A phenylalanine sits among acidic side chains on a helix of the target, a DUF4032 domain-containing protein from a Spirochaetaceae bacterium. Nearby lies a greasy patch of leucines and a tryptophan. The binder modelled against this surface was a nanobody, numbered here sequentially along its chain.

Target sequence: MNTVVEKIDAARTLSKMFAAEHLGFSRPDGWTLLAEHVDVHKYWLSRELDLNVSWDEAVFSWYETVMVPIKRVVDSWEFRSAFPRQSNGDLYLAVSDHWHYLKERNPAVAPEDAARSFVTHFGHGVARWFSRFLLP

Starting nanobody: QVQLQESGGGLVQPGGSLRLSCAASGSFFDVEVIGWYRQPPGKQREWVATINNEEGELYADSVKGRFAISRDNAKNTVYLQMNDLKPEDTAVYYCNAQDSGKFSWGQGTQVTVSS

Predicted complex (target, then binder):
């Protein structure tokens, strides 16, 4: 459910979950945007399960099945070298958007694969070049 | 992909207990989220409880304090301990595994709570 009050509460909940990680966003609405990605997951999960998924269940599923896999790649030395100026929060949002884009063409794309594809398409410098030729 | 099989359902009197098992073929180290769901007679399937790889547990309000979810990775099995059962807990219970956006459902086990 996506009322203004629920969105503010959702963003606040997420900022508390990630407080120790000090995620940065270039936009002041970064936490709200992240919460919207959870809402997209909630909608998809509700359809897959054929039931109305609660917000708490959606956050639990999203964190474990989407964010953790993306985080594993975004936090790698290779990824960081490709995006030295971008905050981790912005990178998570961008990779998640890229993942949804790729899934429109191939539903089997995993979040980790989308993160690696992101380096290939949008990375900078020599690291991006080597990612393109060194990946099978 | 994980294949799931539920067991442990049956007929029980109100106030009784049952322990459901969800056995998985394959390794649990790839399975990130396992949940229990139930479908009461004539109703939509509803969420019951969920467990992750890191001892995180989440429960629907209707079962908090009565049900406990747990996992035993050595046996590739997730359990649902159901205590203080009520007639409204009557349902087919299903387990579900989520693994990087992929889903596996079990076949279900019937739980009937009747005096």
């Amino acid at each position: 459910m996506n009322t203004v009050v629920e969105k503010i509460d959702a963003a606040r909940t997420l900022s508390k979950m990630f407080a120790a990680e000090h995620l940065g966003f270039s936009r002041p609405d970064g936490w709200t945007l992240l919460a919207e990605h959870v809402d997209v997951h909630k909608y998809w999960l509700s359809r897959e399960l054929d039931l109305n998924v609660s917000w708490d269940e959606a956050v639990f599923s999203w964190y474990e099945t989407v964010m953790v896999p993306i985080k594993r790649v975004v936090d790698s030395w290779e990824f960081r070298s490709a995006f030295p100026r971008q905050s981790n929060g912005d990178l998570y949002l961008a990779v998640s958007d890229h993942w949804h884009y790729l899934k429109e063409r191939n539903p089997a794309v995993a979040p980790e694969d989308a993160a690696r594809s992101f380096v290939t398409h949008f990375g900078h410098g020599v690291a991006r070049w080597f990612s393109r030729f060194l990946l099978p | 992909q994980v294949q799931l099989q539920e067991s442990g359902g049956g007929l029980v009197q109100p106030g009784g207990s049952l322990r459901l098992s969800c056995a998985a073929s394959g390794s649990f180290f790839d399975v990130e989220v396992i949940g229990w769901y139930r479908q009461p007679p004539g109703k939509q399937r509803e969420w019951v409880a969920t467990i992750n790889n890191e001892e995180g547990e989440l429960y629907a309000d209707s079962v908090k304090g009565r049900f406990a979810i747990s996992r035993d990775n050595a046996k590739n099995t997730v359990y649902l301990q159901m205590n203080d059962l009520k007639p409204e807990d009557t349902a087919v219970y299903y387990c579900n595994a989520q693994d990087s956006g992929k889903f596996s459902w079990g076949q279900g086990t019937q739980v009937t709570v009747s005096s």

All structures and outcomes here were computed, and no affinity was measured.

At the start, the nanobody's V33, T50, N52 and L58 surrounded that phenylalanine, the target's F60, while its Y37, F103 and W105 rested on the target's L49. Each variant was built on and compared with the baseline, the best design up to that point.

## Position 57

With E57→T in CDR2, computed binding went up. The glutamate had made no steady contact, and the threonine only grazed the target's F60, while the nanobody's Y37 stopped packing on the target's own E57. Removing a negative charge near an acidic surface may have helped. This variant became the baseline.

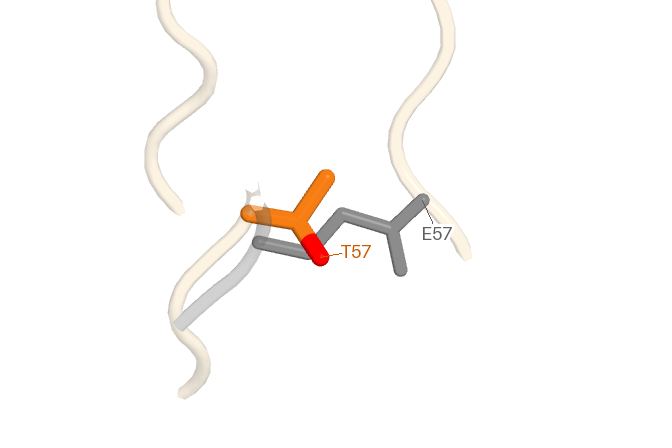
E57→T, with the old side chain gray, the new one orange and no target residue close enough to be drawn in blue. Only one of the repeated predictions is pictured each time, with dashes for its possible hydrogen bonds; the text counts only contacts that most of the models share.

## Positions 50 and 58

T50→V and L58→Y together sent computed binding sharply down. Both original CDR2 residues had lain against the target's F60, with L58 also touching D56. The variant could not be placed with confidence, leaving the cause unclear.

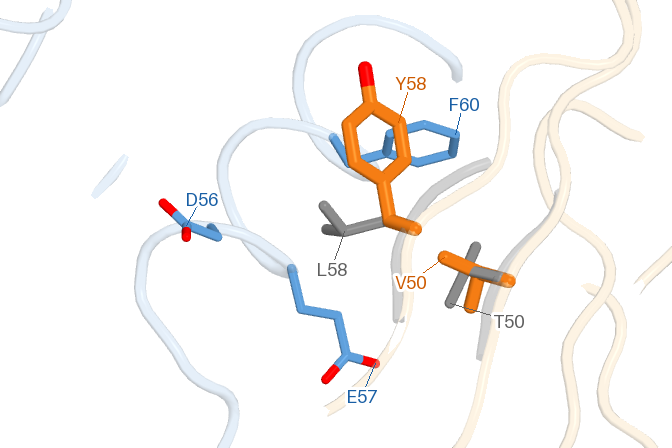
T50→V and L58→Y laid onto the earlier pose, beside the target's D56, E57 and F60.

## Positions 51 and 98

Computed binding also fell steeply with I51→V and Q98→F. I51 had only brushed the target's F60, whereas Q98 in CDR3 had hydrogen-bonded to its S61. Phenylalanine cannot make that bond, but no reliable pose emerged to show which mutation mattered.

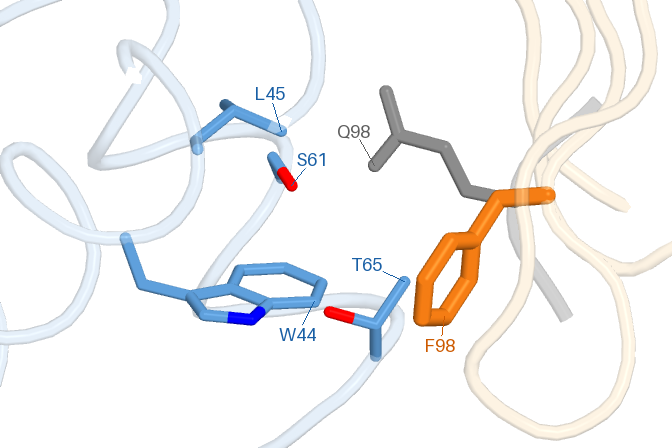
Q98→F near the target's W44, L45, S61 and T65.

## Positions 58 and 98

Pairing L58→K with Q98→L brought a large drop in computed binding. Lysine put a charge where leucine had met the target's D56 and F60, and the new leucine at 98 could not hydrogen-bond to S61. The pose was too uncertain to separate their effects.

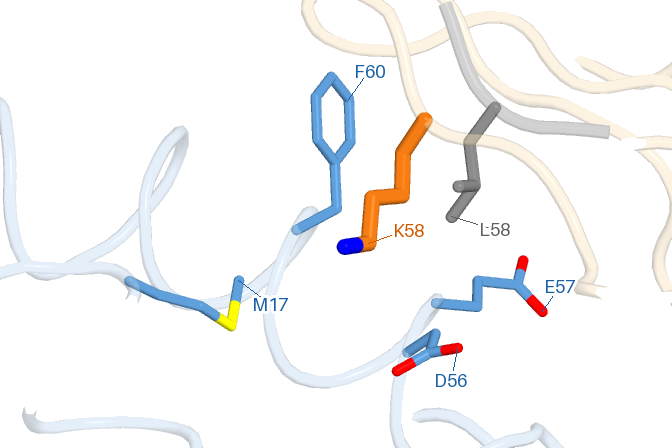
L58→K near the target's M17, D56, E57 and F60.

## Positions 33 and 56

V33→L and G56→R raised computed binding. In CDR1, leucine kept valine's contacts with the target's E64 and T65 and traded F60 for S61. In CDR2, where glycine had hardly reached F60, arginine lay against the ring and formed a salt bridge with E64. Its long stem and positive tip seem well suited to an aromatic beside an acid.

Both mutations were carried forward, although the nanobody lost the packing of E32 on E64 and N52 on F60, along with Q98's hydrogen bond.

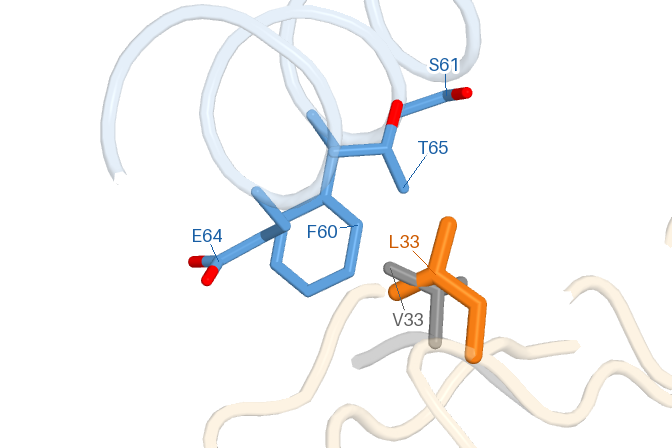
V33→L among the target's F60, S61, E64 and T65.

## Positions 101 and 103

The CDR3 mutations G101→F and F103→W lowered computed binding greatly. Glycine had skimmed the target's W44, and its replacement found no steady partner. F103 had covered the target's W44, L45, E48 and L49, but tryptophan lost W44, perhaps fitting the patch less well. The nanobody's E32 also left T65.

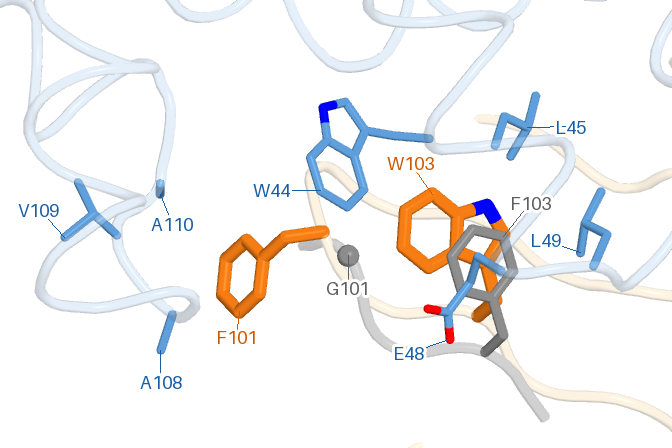
G101→F and F103→W near the target's W44, L45, E48, L49 and A108 to A110.

## Position 96

Computed binding went down with N96→Y alone. This CDR3 position swapped a faint contact with the target's L49 for an equally faint one with E57. The nanobody's Y37 regained its packing on E57, but R56 came off F60, suggesting that the added bulk shifted the interface.

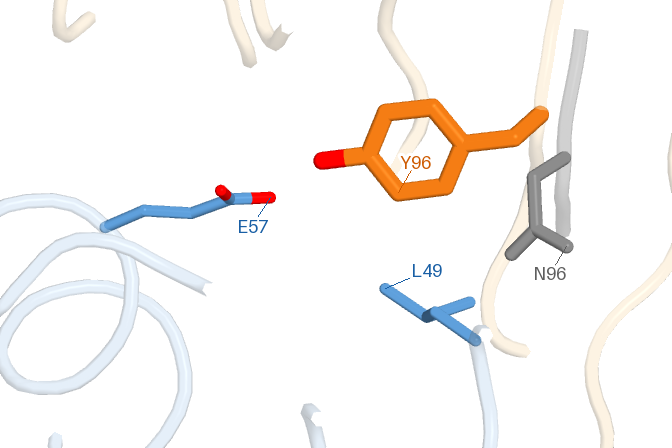
N96→Y beside the target's L49 and E57.

## Positions 56 and 101

R56→P with G101→L caused a steep fall in computed binding, and no dependable pose was found. Proline removed the arginine that had engaged the target's F60 and E64, and it may also have strained the loop. The effect of replacing the glycine near W44 could not be separated out.

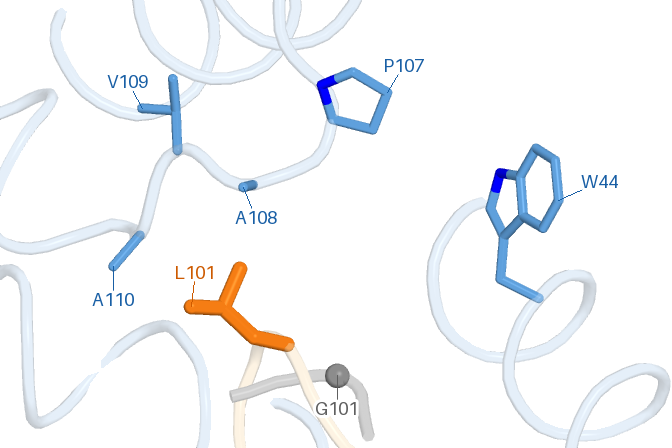
G101→L near the target's W44 and P107 to A110.

## Positions 32 and 103

E32→G and F103→V left computed binding about level, so the baseline stayed. Glycine gave up the contact with the target's T65, and valine kept only E48 and L49 of phenylalanine's four partners. The nanobody's Q98 may have compensated by packing on L45 and recovering its hydrogen bond to S61.

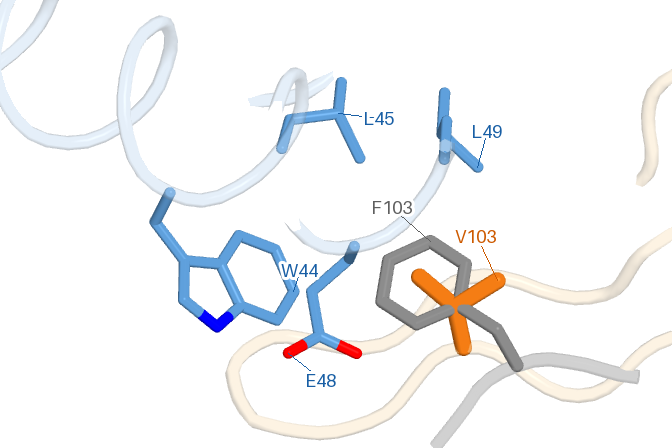
F103→V against the target's W44, L45, E48 and L49.

## Positions 52 and 103

After N52→H and F103→Y, computed binding declined. Histidine preserved asparagine's packing and hydrogen bond with the target's E64. Tyrosine held L45 and E48 but lost W44 and L49. Its hydroxyl might suit this greasy patch poorly, though neither mutation was tested alone.

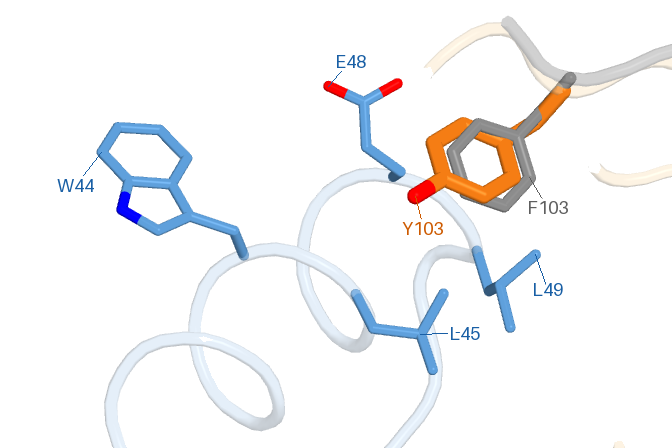
F103→Y against the target's W44, L45, E48 and L49.

## Positions 50 and 56

Computed binding dropped a long way with T50→P and R56→Y, and the model settled on no trustworthy pose. Both original residues had packed on the target's F60. Tyrosine could not replace the salt bridge to E64, and proline may have distorted the strand leading into CDR2.

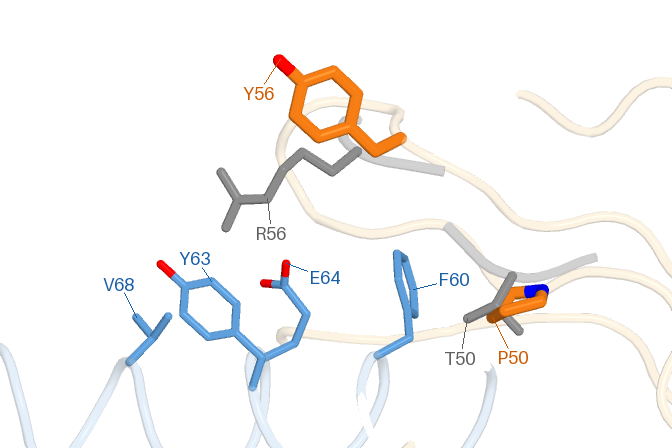
T50→P and R56→Y near the target's F60, Y63, E64 and V68.

## Positions 33 and 101

L33→N and G101→I drove computed binding far down. Asparagine touched the target's F60 and E64, giving up leucine's contacts with S61 and T65. Isoleucine reached A108 and A110 instead of glycine's light touch on W44. The nanobody also gained a Q98 hydrogen bond to S61 and S100 packing on P111, but these additions evidently did not offset the cost.

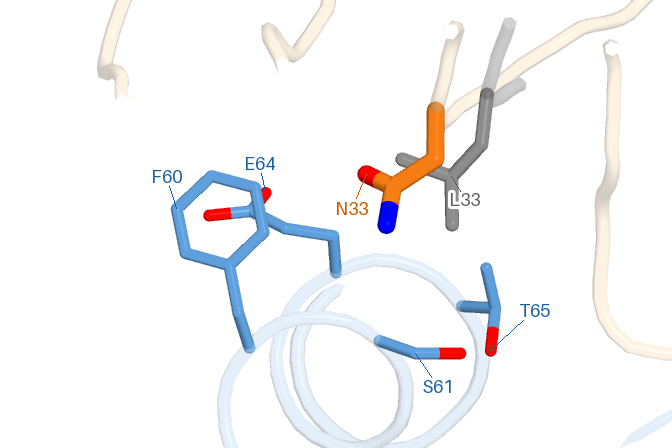
L33→N among the target's F60, S61, E64 and T65.

## Positions 98 and 103

Shrinking two CDR3 residues, Q98→T and F103→L, reduced computed binding. Threonine lost glutamine's light contacts with the target's W44, L45, S61 and T65, while leucine held only E48 and L49. Valine had held the same two without an overall penalty, possibly because Q98 was still there to cover L45.

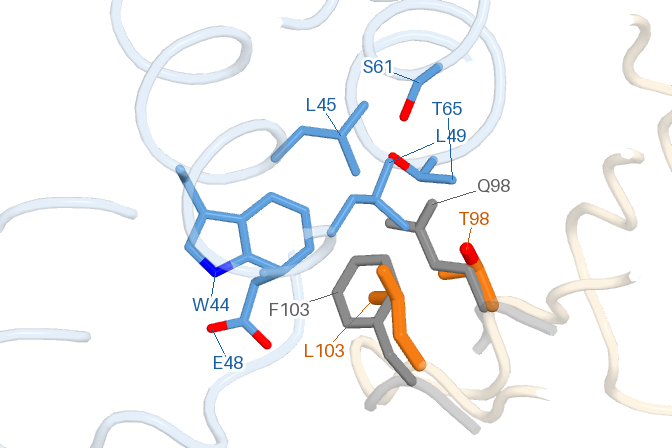
Q98→T and F103→L near the target's W44, L45, E48, L49, S61 and T65.

## Positions 33 and 103

With L33→K and F103→N, computed binding plunged. Polar side chains replaced the leucine on the target's S61, E64 and T65 and the phenylalanine on its greasy patch. Losing both hydrophobic contacts is a plausible cause, but there was no credible pose to examine.

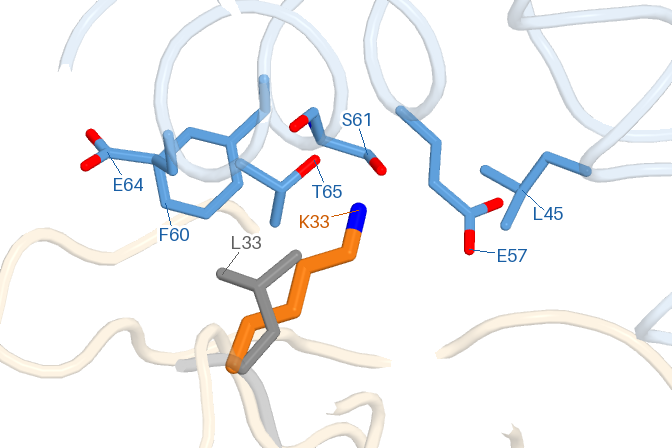
L33→K laid onto the earlier pose, near the target's L45, E57, F60, S61, E64 and T65.

## Position 56

The reversion R56→G took computed binding down. The salt bridge to the target's E64 vanished and contact with F60 became marginal, although the nanobody's N52 returned to that ring. As the only mutation in this variant, it showed that arginine itself contributed to the prediction.

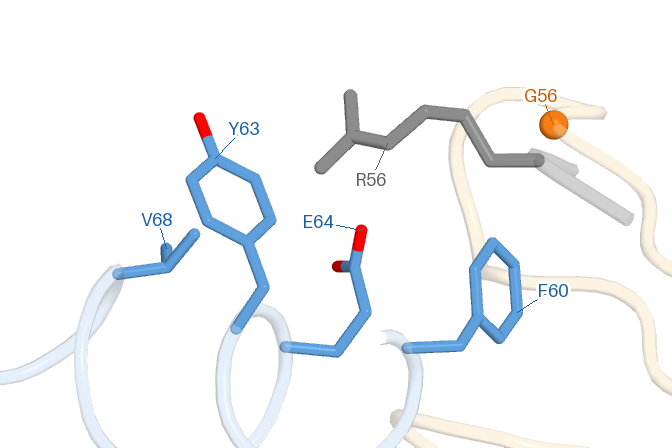
R56→G near the target's F60, Y63, E64 and V68.

## Positions 58 and 101

Computed binding rose with L58→A and G101→F, giving a new baseline. Alanine kept leucine's contact with the target's F60 but released D56. Phenylalanine packed on the target's loop residue A108, where glycine had only skimmed W44. In the framework, W47 gained the target's D56 and Y37 regained E57, though the nanobody's D61 came near the like-charged D56 and N52 lost its packing on E64.

The smaller residue at 58 may have let the framework settle closer. G101→F had earlier accompanied a large fall alongside F103→W, so its value probably depended on its neighbours. Neither mutation can take sole credit.

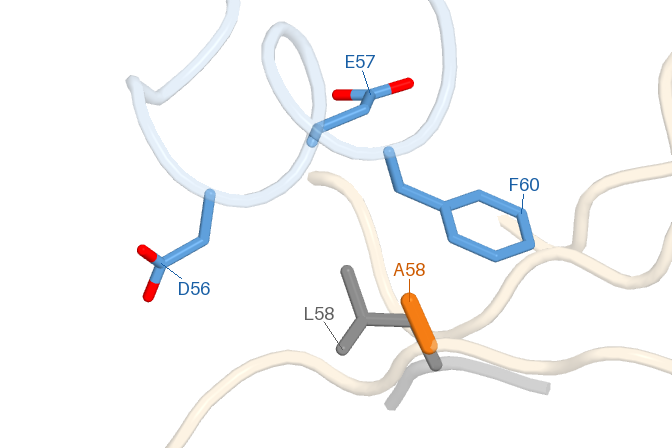
L58→A beside the target's D56, E57 and F60.

## Positions 32 and 52

E32→Q and N52→S made no real difference to computed binding and were not kept. Glutamine touched the target's T65 just as glutamate had, and serine retained the hydrogen bond to E64 while also packing against it. New contacts from the nanobody's L33 to E64 and R56 to Y63 brought no net gain.

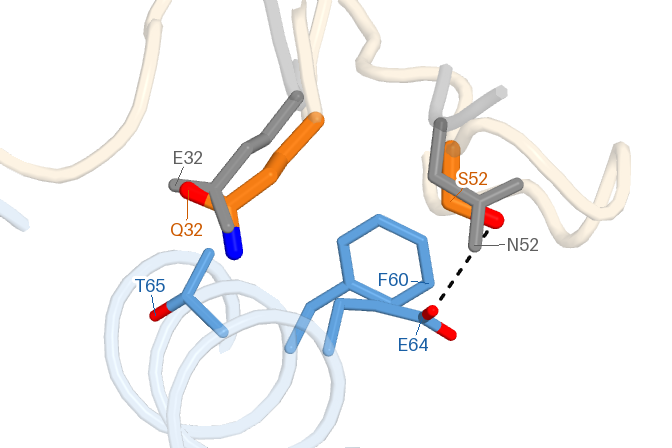
E32→Q and N52→S near the target's F60, E64 and T65.

## The resulting nanobody

The best design carried V33→L, G56→R, E57→T, L58→A and G101→F. Its computed binding was far above the starting nanobody's, and its interface was predicted with confidence.

Final nanobody: QVQLQESGGGLVQPGGSLRLSCAASGSFFDVELIGWYRQPPGKQREWVATINNEERTAYADSVKGRFAISRDNAKNTVYLQMNDLKPEDTAVYYCNAQDSFKFSWGQGTQVTVSS

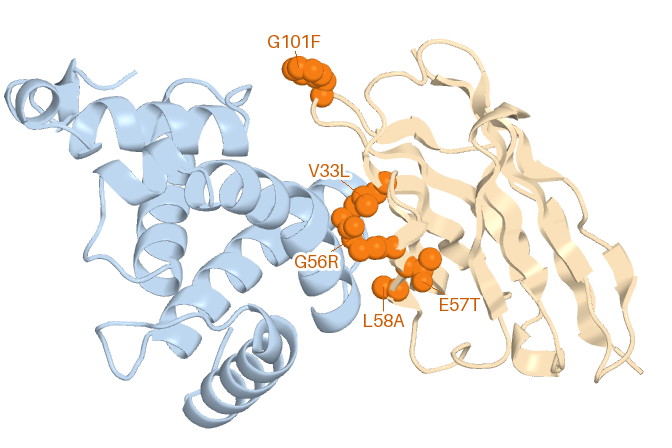
The final complex, with the target pale blue, the nanobody pale orange and the mutated side chains as orange spheres.

## What this target wants

The predictions favored covering the target's F60 while pairing a positive charge with E64. The nanobody's R56 did both, with T50 and a small A58 also against the ring. Position 52 supplied a hydrogen bond to E64, as either asparagine or serine, and hydrophobic L33 lay on S61 and T65.

On the target's W44, L45, E48 and L49 patch, the predictions favored phenylalanine at nanobody position 103, though valine was tolerated in one pairing. Framework residues Y37, R45, W47 and W105 together covered the target's L49, L51, D56 and E57, and F101 reached A108. Position 32 appeared permissive.

The clearest things to avoid, each tested alone, were glutamate at nanobody position 57, glycine at 56 and tyrosine at 96. Prolines in CDR2, polar residues at 33, tyrosine or lysine at 58, replacements for Q98, and tryptophan, tyrosine or asparagine at 103 also accompanied lower computed binding, but only in pairs, so those warnings are less certain.